The binder covers a surface of the DUF2487 domain-containing protein from Salisediminibacterium halotolerans made up of a helical stretch near the N terminus, a helix end running into a loop, and part of the C-terminal region.

Target sequence: MRWNAESLNYYAEAKEYVDTALIPLVPFNFQEKTQSAAEQGEYVQLLSEGIENQFAGRIMLTPPYTYLQTDSLKSQCEALKQWDDHLLEAGFAHRFYITGDPAWRSLSPAEEAEVIWMPPISLSSMEMKQVKSVISQQIDQIVPLITGRW

The starting design is a 67-residue minibinder: MKKQRLNYLAVLAVLIKKARKKKPKSLEEAQAIAQEVKDGDYELTEDAIEYFEERKNNLFLILSPPR

Binder helix 1 lies along target Tyr10 to Tyr17, while helix 3 follows target Asn53 to Arg58 and reaches Trp150. All structures and binding outcomes here come from prediction rather than measurement. Substitutions are always in the binder, and each variant is compared with the baseline, the best design so far.

## Variant 1: positions 58 and 61

Predicted binding with asparagine 58 to tyrosine and leucine 61 to tyrosine holds. On helix 3, Tyr58 gives up a hydrogen bond to the backbone of target Gln54 and packs against that residue instead, while Tyr61 adds contact with target Phe55. Gain and loss may cancel. The baseline stays.

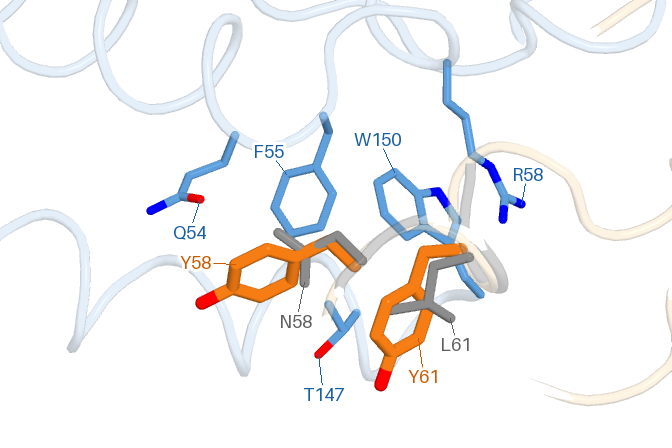
Leucine 61 and asparagine 58 to tyrosine near target Gln54, Phe55 and Trp150, with old side chains gray, new ones orange and target residues blue. Here and below, any dashes link polar atoms that lie close in one sampled model; the discussion ignores those that don't recur across predictions.

## Variant 2: positions 19 and 62

The variant with alanine 19 to leucine and isoleucine 62 to threonine is predicted to perform far worse than the baseline. No reliable complex emerges. Ile62 rests on target Phe55 and Gly57, where smaller, polar threonine may fit poorly, though Leu19 could also be responsible.

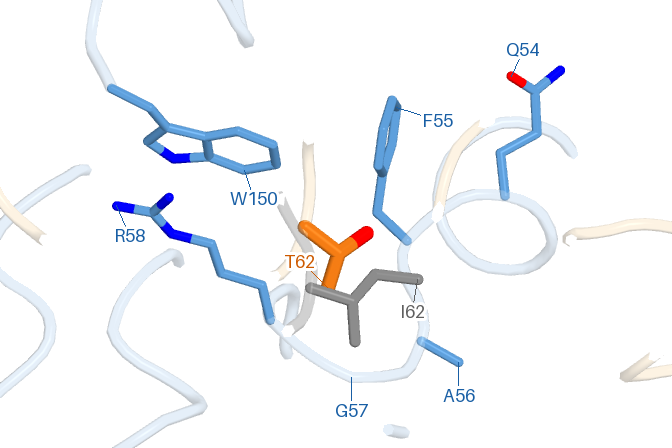
Isoleucine 62 to threonine near target Phe55 and Gly57.

## Variant 3: position 51

Tyrosine 51 to proline is classed as strongly affinity-reducing in the prediction. The model finds no convincing placement. Proline cannot make tyrosine's hydrogen bond to the backbone of target Ala56, and it probably disrupts helix 3.

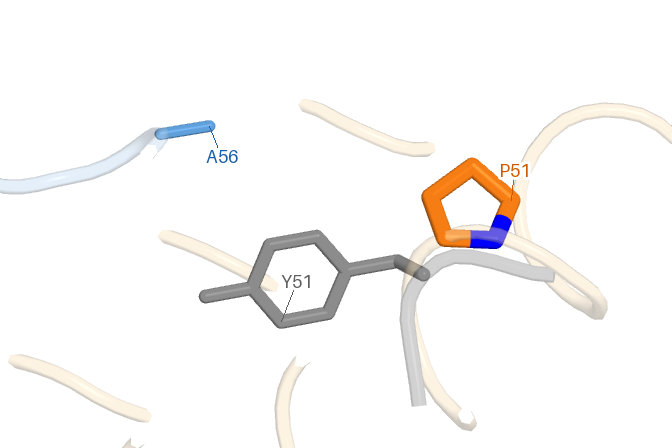
Tyrosine 51 to proline near target Ala56, overlaid on the baseline pose.

## Variant 4: positions 12 and 67

Checked in silico, leucine 12 to alanine with arginine 67 to lysine looks like a major downgrade. The binding mode becomes uncertain. Alanine would reduce leucine's packing on target Met1, Ala56 and Gly57, and lysine might not reproduce arginine's hydrogen bonds to the backbone of target Arg149 and Trp150.

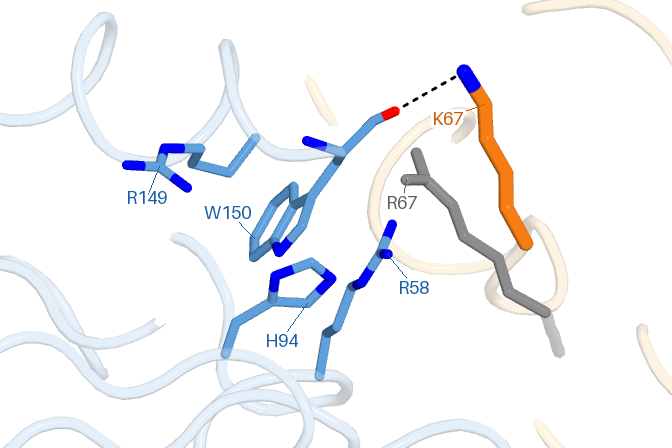
Arginine 67 to lysine near target Arg58, Arg149 and Trp150.

## Variant 5: positions 63 and 66

I'd call leucine 63 to tyrosine with proline 66 to histidine a heavy loser for predicted binding. No dependable pose results. Leu63 only grazes target Tyr17, while Pro66, in the binder's tail, lies against target Glu16 and Tyr17. This pairing cannot separate their effects.

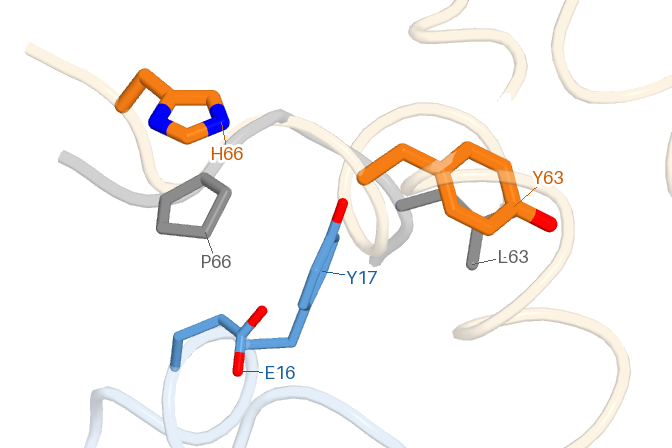
Proline 66 to histidine and leucine 63 to tyrosine near target Glu16 and Tyr17, overlaid on the baseline pose.

## Variant 6: positions 58 and 64

Predicted binding with asparagine 58 to alanine and serine 64 to tyrosine worsens sharply. The binder has no clear placement. Alanine removes the amide that bonds to target Gln54, and tyrosine adds bulk near target Tyr17 and Arg58. Either could matter.

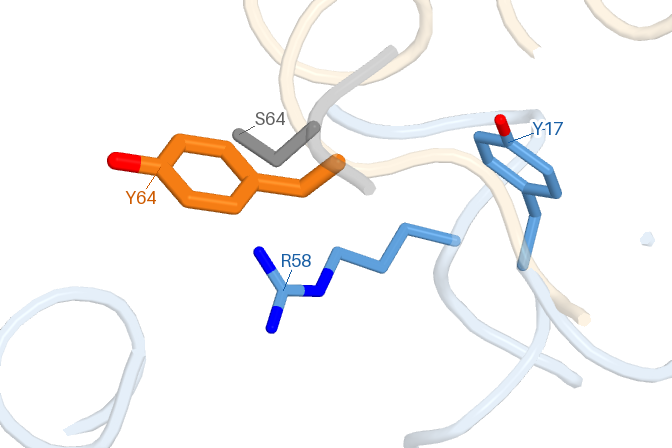
Serine 64 to tyrosine near target Tyr17 and Arg58, overlaid on the baseline pose.

## Variant 7: positions 10 and 63

In the model, alanine 10 to valine with leucine 63 to methionine performs far below the baseline. No trustworthy complex forms. Binder Ala10 sits against target Tyr10, perhaps leaving little room for a larger residue, but Met63 may share the blame.

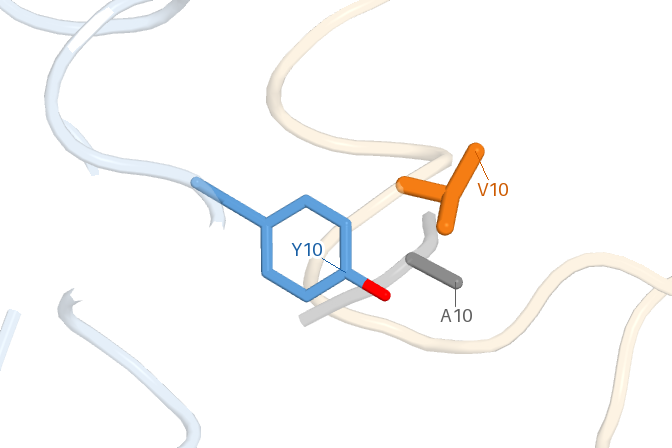
Alanine 10 to valine beside target Tyr10.

## Variant 8: positions 19 and 20

Alanine 19 to tyrosine with arginine 20 to valine is predicted to be strongly affinity-reducing. The pose is unresolved. Valine can replace neither arginine's salt bridge to target Glu16 nor its hydrogen bond to the target's Glu13 backbone, and Tyr19 may crowd target Tyr17.

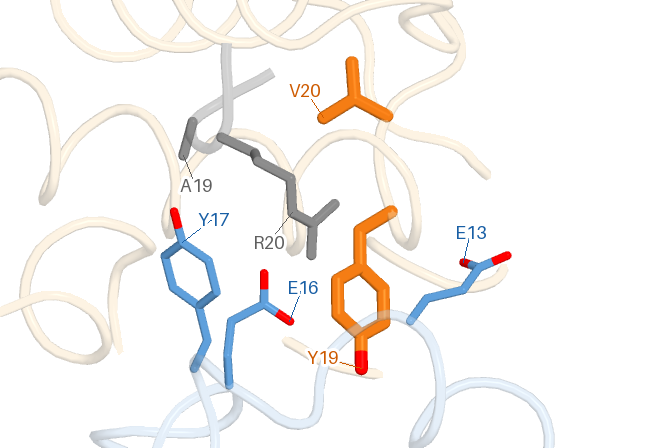
Arginine 20 to valine and alanine 19 to tyrosine near target Glu13, Glu16 and Tyr17, overlaid on the baseline pose.

## Variant 9: position 55

Computationally, arginine 55 to histidine looks like a major upgrade. His55 still packs on target Gln54, while binder Tyr51 takes over arginine's packing and backbone hydrogen bond at target Asn53. Binder Arg67 also no longer sits close to like-charged target Arg58. A compact, mostly neutral ring may let helix 3 settle better. This becomes the baseline.

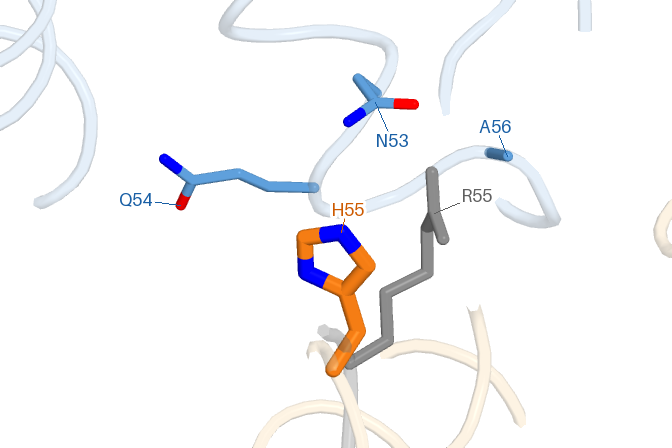
Arginine 55 to histidine near target Asn53, Gln54 and Ala56.

## Variant 10: positions 12 and 21

I'd call leucine 12 to isoleucine with lysine 21 to glutamate a predicted winner. Ile12 keeps target Ala56 but loses Gly57, and position 21 has no lasting target contact either way. Binder His55 now bonds to the target's Asn53 backbone in place of Tyr51. The contacts offer no clear explanation, and both substitutions carry forward.

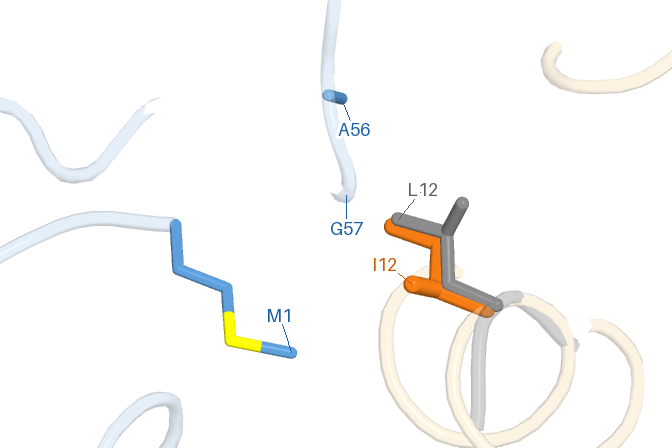
Leucine 12 to isoleucine near target Met1, Ala56 and Gly57.

## Variant 11: positions 10 and 61

Predicted binding with alanine 10 to glutamine and leucine 61 to tyrosine worsens. Gln10 still touches target Tyr10, and Tyr61 adds target Phe55. However, binder His55 loses its bond to target Asn53 and its packing on Ala56, suggesting a shifted fit.

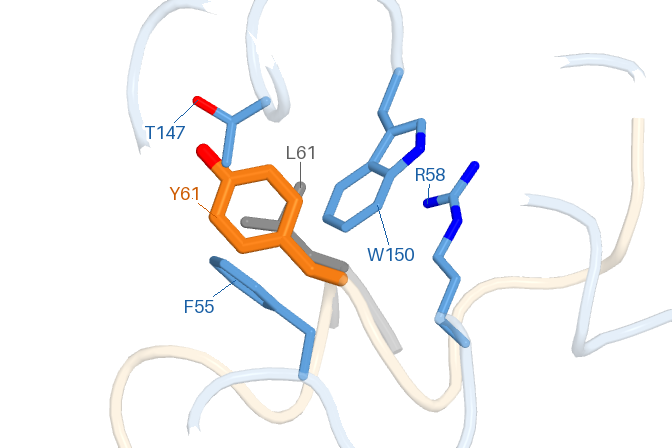
Leucine 61 to tyrosine near target Phe55, Arg58, Thr147 and Trp150.

## Variant 12: position 10

Alone, alanine 10 to glutamine is predicted to perform far worse than the baseline. Despite a new hydrogen bond to target Tyr10, binder Tyr8 and His55 both lose contact with target Ala56. The longer side chain probably disturbs the close fit. Comparison with variant 11 suggests that Tyr61 softens this penalty.

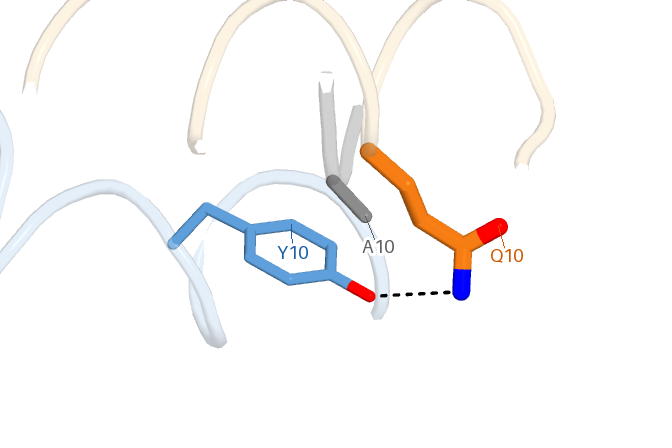
Alanine 10 to glutamine beside target Tyr10.

## Variant 13: position 51

The prediction classes tyrosine 51 to arginine as affinity-reducing. Arg51 bonds to target Asn53 but gives up both the packing and the backbone hydrogen bond at target Ala56. As with proline, losing the hydroxyl-bearing ring appears costly.

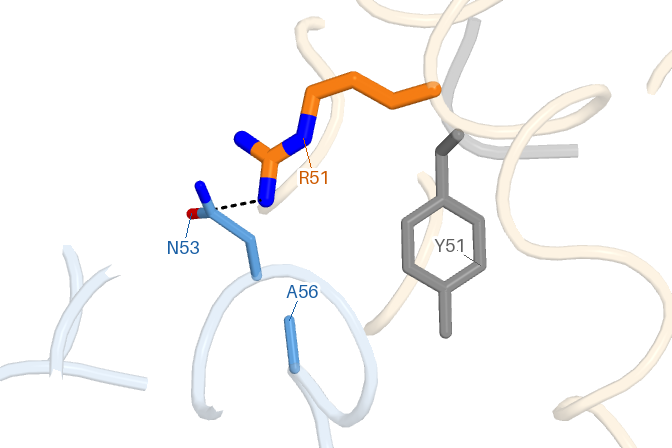
Tyrosine 51 to arginine near target Asn53 and Ala56.

## Variant 14: positions 13 and 61

In silico, alanine 13 to valine with leucine 61 to tyrosine looks like an upgrade. Val13 extends its packing from target Tyr10 to Glu13, and binder Lys17 gains a salt bridge to that glutamate. Tyr61 retains target Thr147 and Trp150 and adds Phe55, plausibly a good aromatic match. Both enter the baseline, their separate contributions unknown.

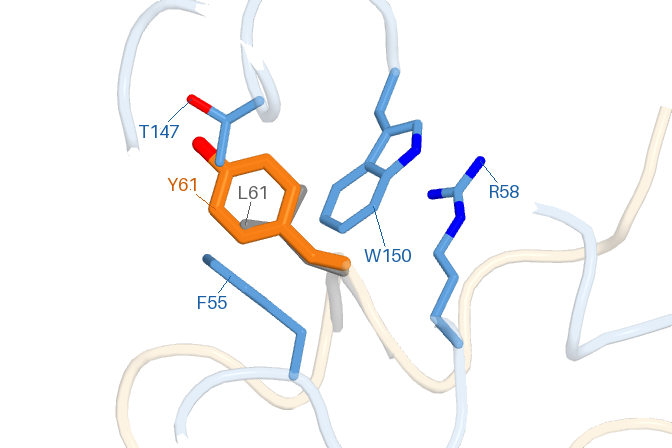
Leucine 61 to tyrosine near target Phe55, Thr147 and Trp150.

## Variant 15: position 12

I'd call isoleucine 12 to phenylalanine a heavy loser in the model. The ring reaches target Met1, Ala14, Val18 and Gly57 but leaves Ala56. Touching more residues need not mean fitting better, and this site seems to prefer a medium aliphatic side chain.

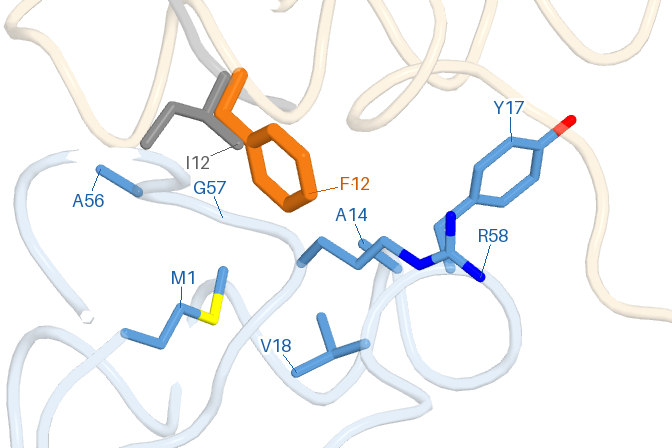
Isoleucine 12 to phenylalanine near target Met1, Ala14, Val18, Ala56 and Gly57.

## Variant 16: positions 13 and 58

Predicted binding with valine 13 to isoleucine and asparagine 58 to isoleucine worsens. Ile13 gains no new partners, while Ile58 loses the bond to target Gln54. Variant 1 tolerates losing that bond, so the accompanying loss of binder His55's contacts with target Phe55 and the Ala56 backbone may matter more.

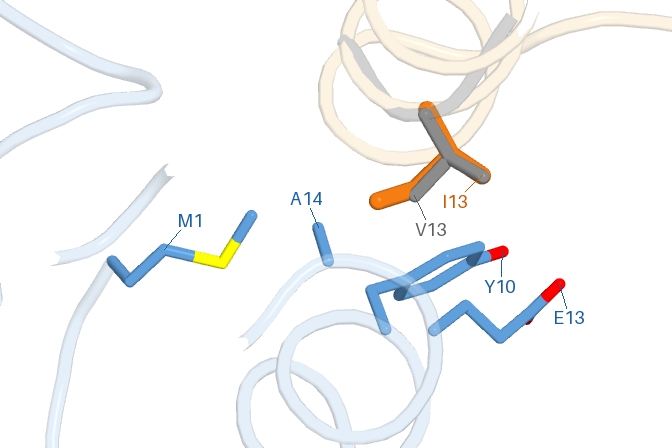
Valine 13 to isoleucine near target Tyr10 and Glu13.

## Variant 17: positions 19 and 62

The variant with alanine 19 to phenylalanine and isoleucine 62 to leucine is predicted to fall far below the baseline. Phe19 only brushes target Tyr17, where alanine packs, and Leu62 loses isoleucine's firm seat on target Phe55 and Gly57. Both sites remain hydrophobic, so shape is the likely problem.

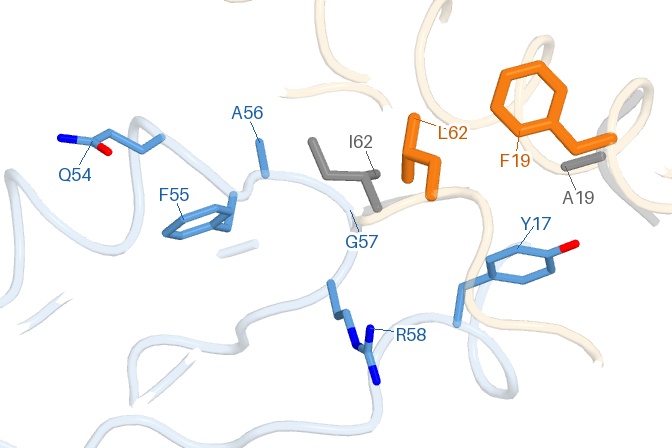
Isoleucine 62 to leucine and alanine 19 to phenylalanine near target Tyr17, Phe55 and Gly57.

## Variant 18: position 63

Leucine 63 to tyrosine is computed to be strongly affinity-reducing. Tyr63 makes no persistent target contact, and binder Ala19 and Arg20 stop packing on target Tyr17. Leucine may support the binder's own shape, and this substitution could by itself account for variant 5.

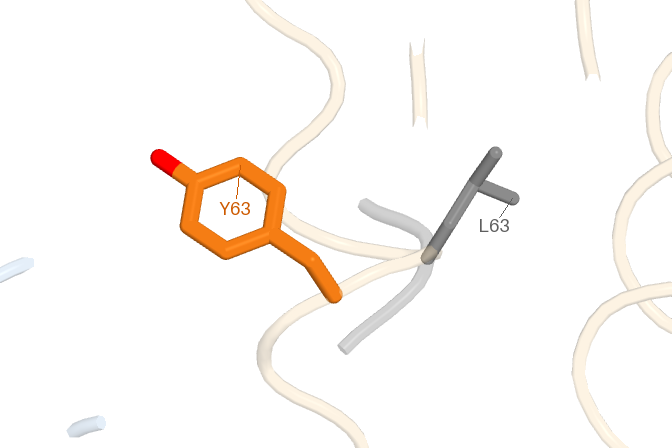
Leucine 63 to tyrosine, with the baseline overlaid on the new pose and no target residue close enough to draw.

## Variant 19: positions 58 and 64

Checked in silico, asparagine 58 to threonine with serine 64 to arginine looks like a wash. Thr58 preserves the backbone bond to target Gln54 and the packing on Phe55. Arg64 packs on target Arg58, but their like charges may offset any benefit. The baseline stays.

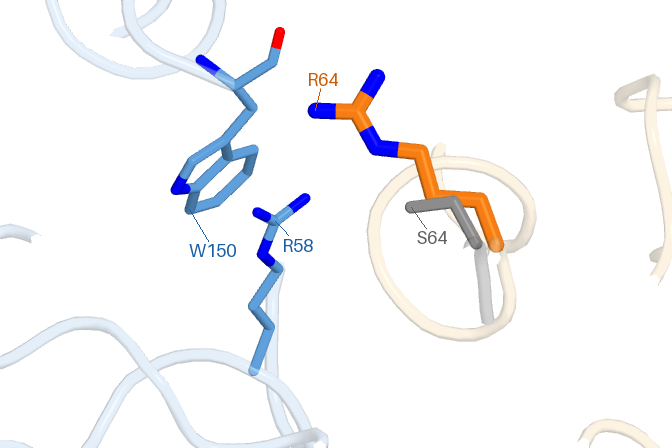
Serine 64 to arginine near target Arg58 and Trp150.

## What the predictions favor

The best design is variant 14, carrying Ile12, Val13, Glu21, His55 and Tyr61. It is predicted to bind far better than the start, with a confidently modelled interface.

Final sequence: MKKQRLNYLAVIVVLIKKAREKKPKSLEEAQAIAQEVKDGDYELTEDAIEYFEEHKNNLFYILSPPR

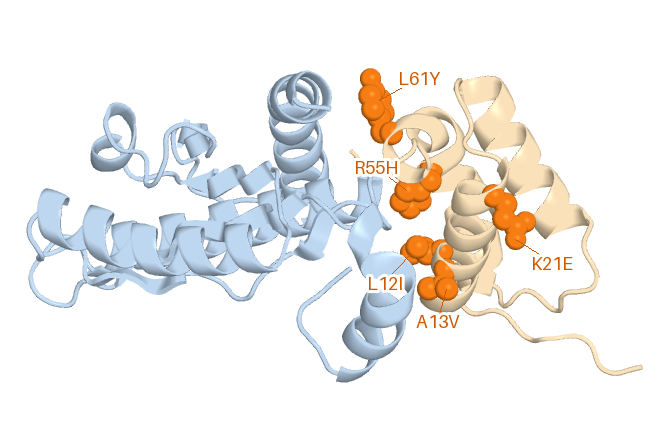
The final complex, with the target pale blue, the binder pale orange and side chains that differ from the start as orange spheres.

On binder helix 1, the predictions favor alanine at 10 against target Tyr10, medium aliphatic residues at 12 and 16, and valine at 13. Binder Lys17 and Arg20 complement target Glu13 and Glu16.

On helix 3, they favor tyrosine at 51 and histidine at 55, which hydrogen bond to the target backbone at Asn53 and Ala56. Tyr61 and Ile62 cover the hydrophobic surface around target Phe55, with Tyr61 reaching Trp150. Position 58 accepts asparagine, threonine or tyrosine in the combinations tested.

The predictions argue against enlarging position 10, placing phenylalanine at 12 or tyrosine at 63, and replacing Tyr51 with proline or arginine. Keeping Ala19, Arg20 and Ile62 also looks prudent, though that evidence comes only from paired substitutions.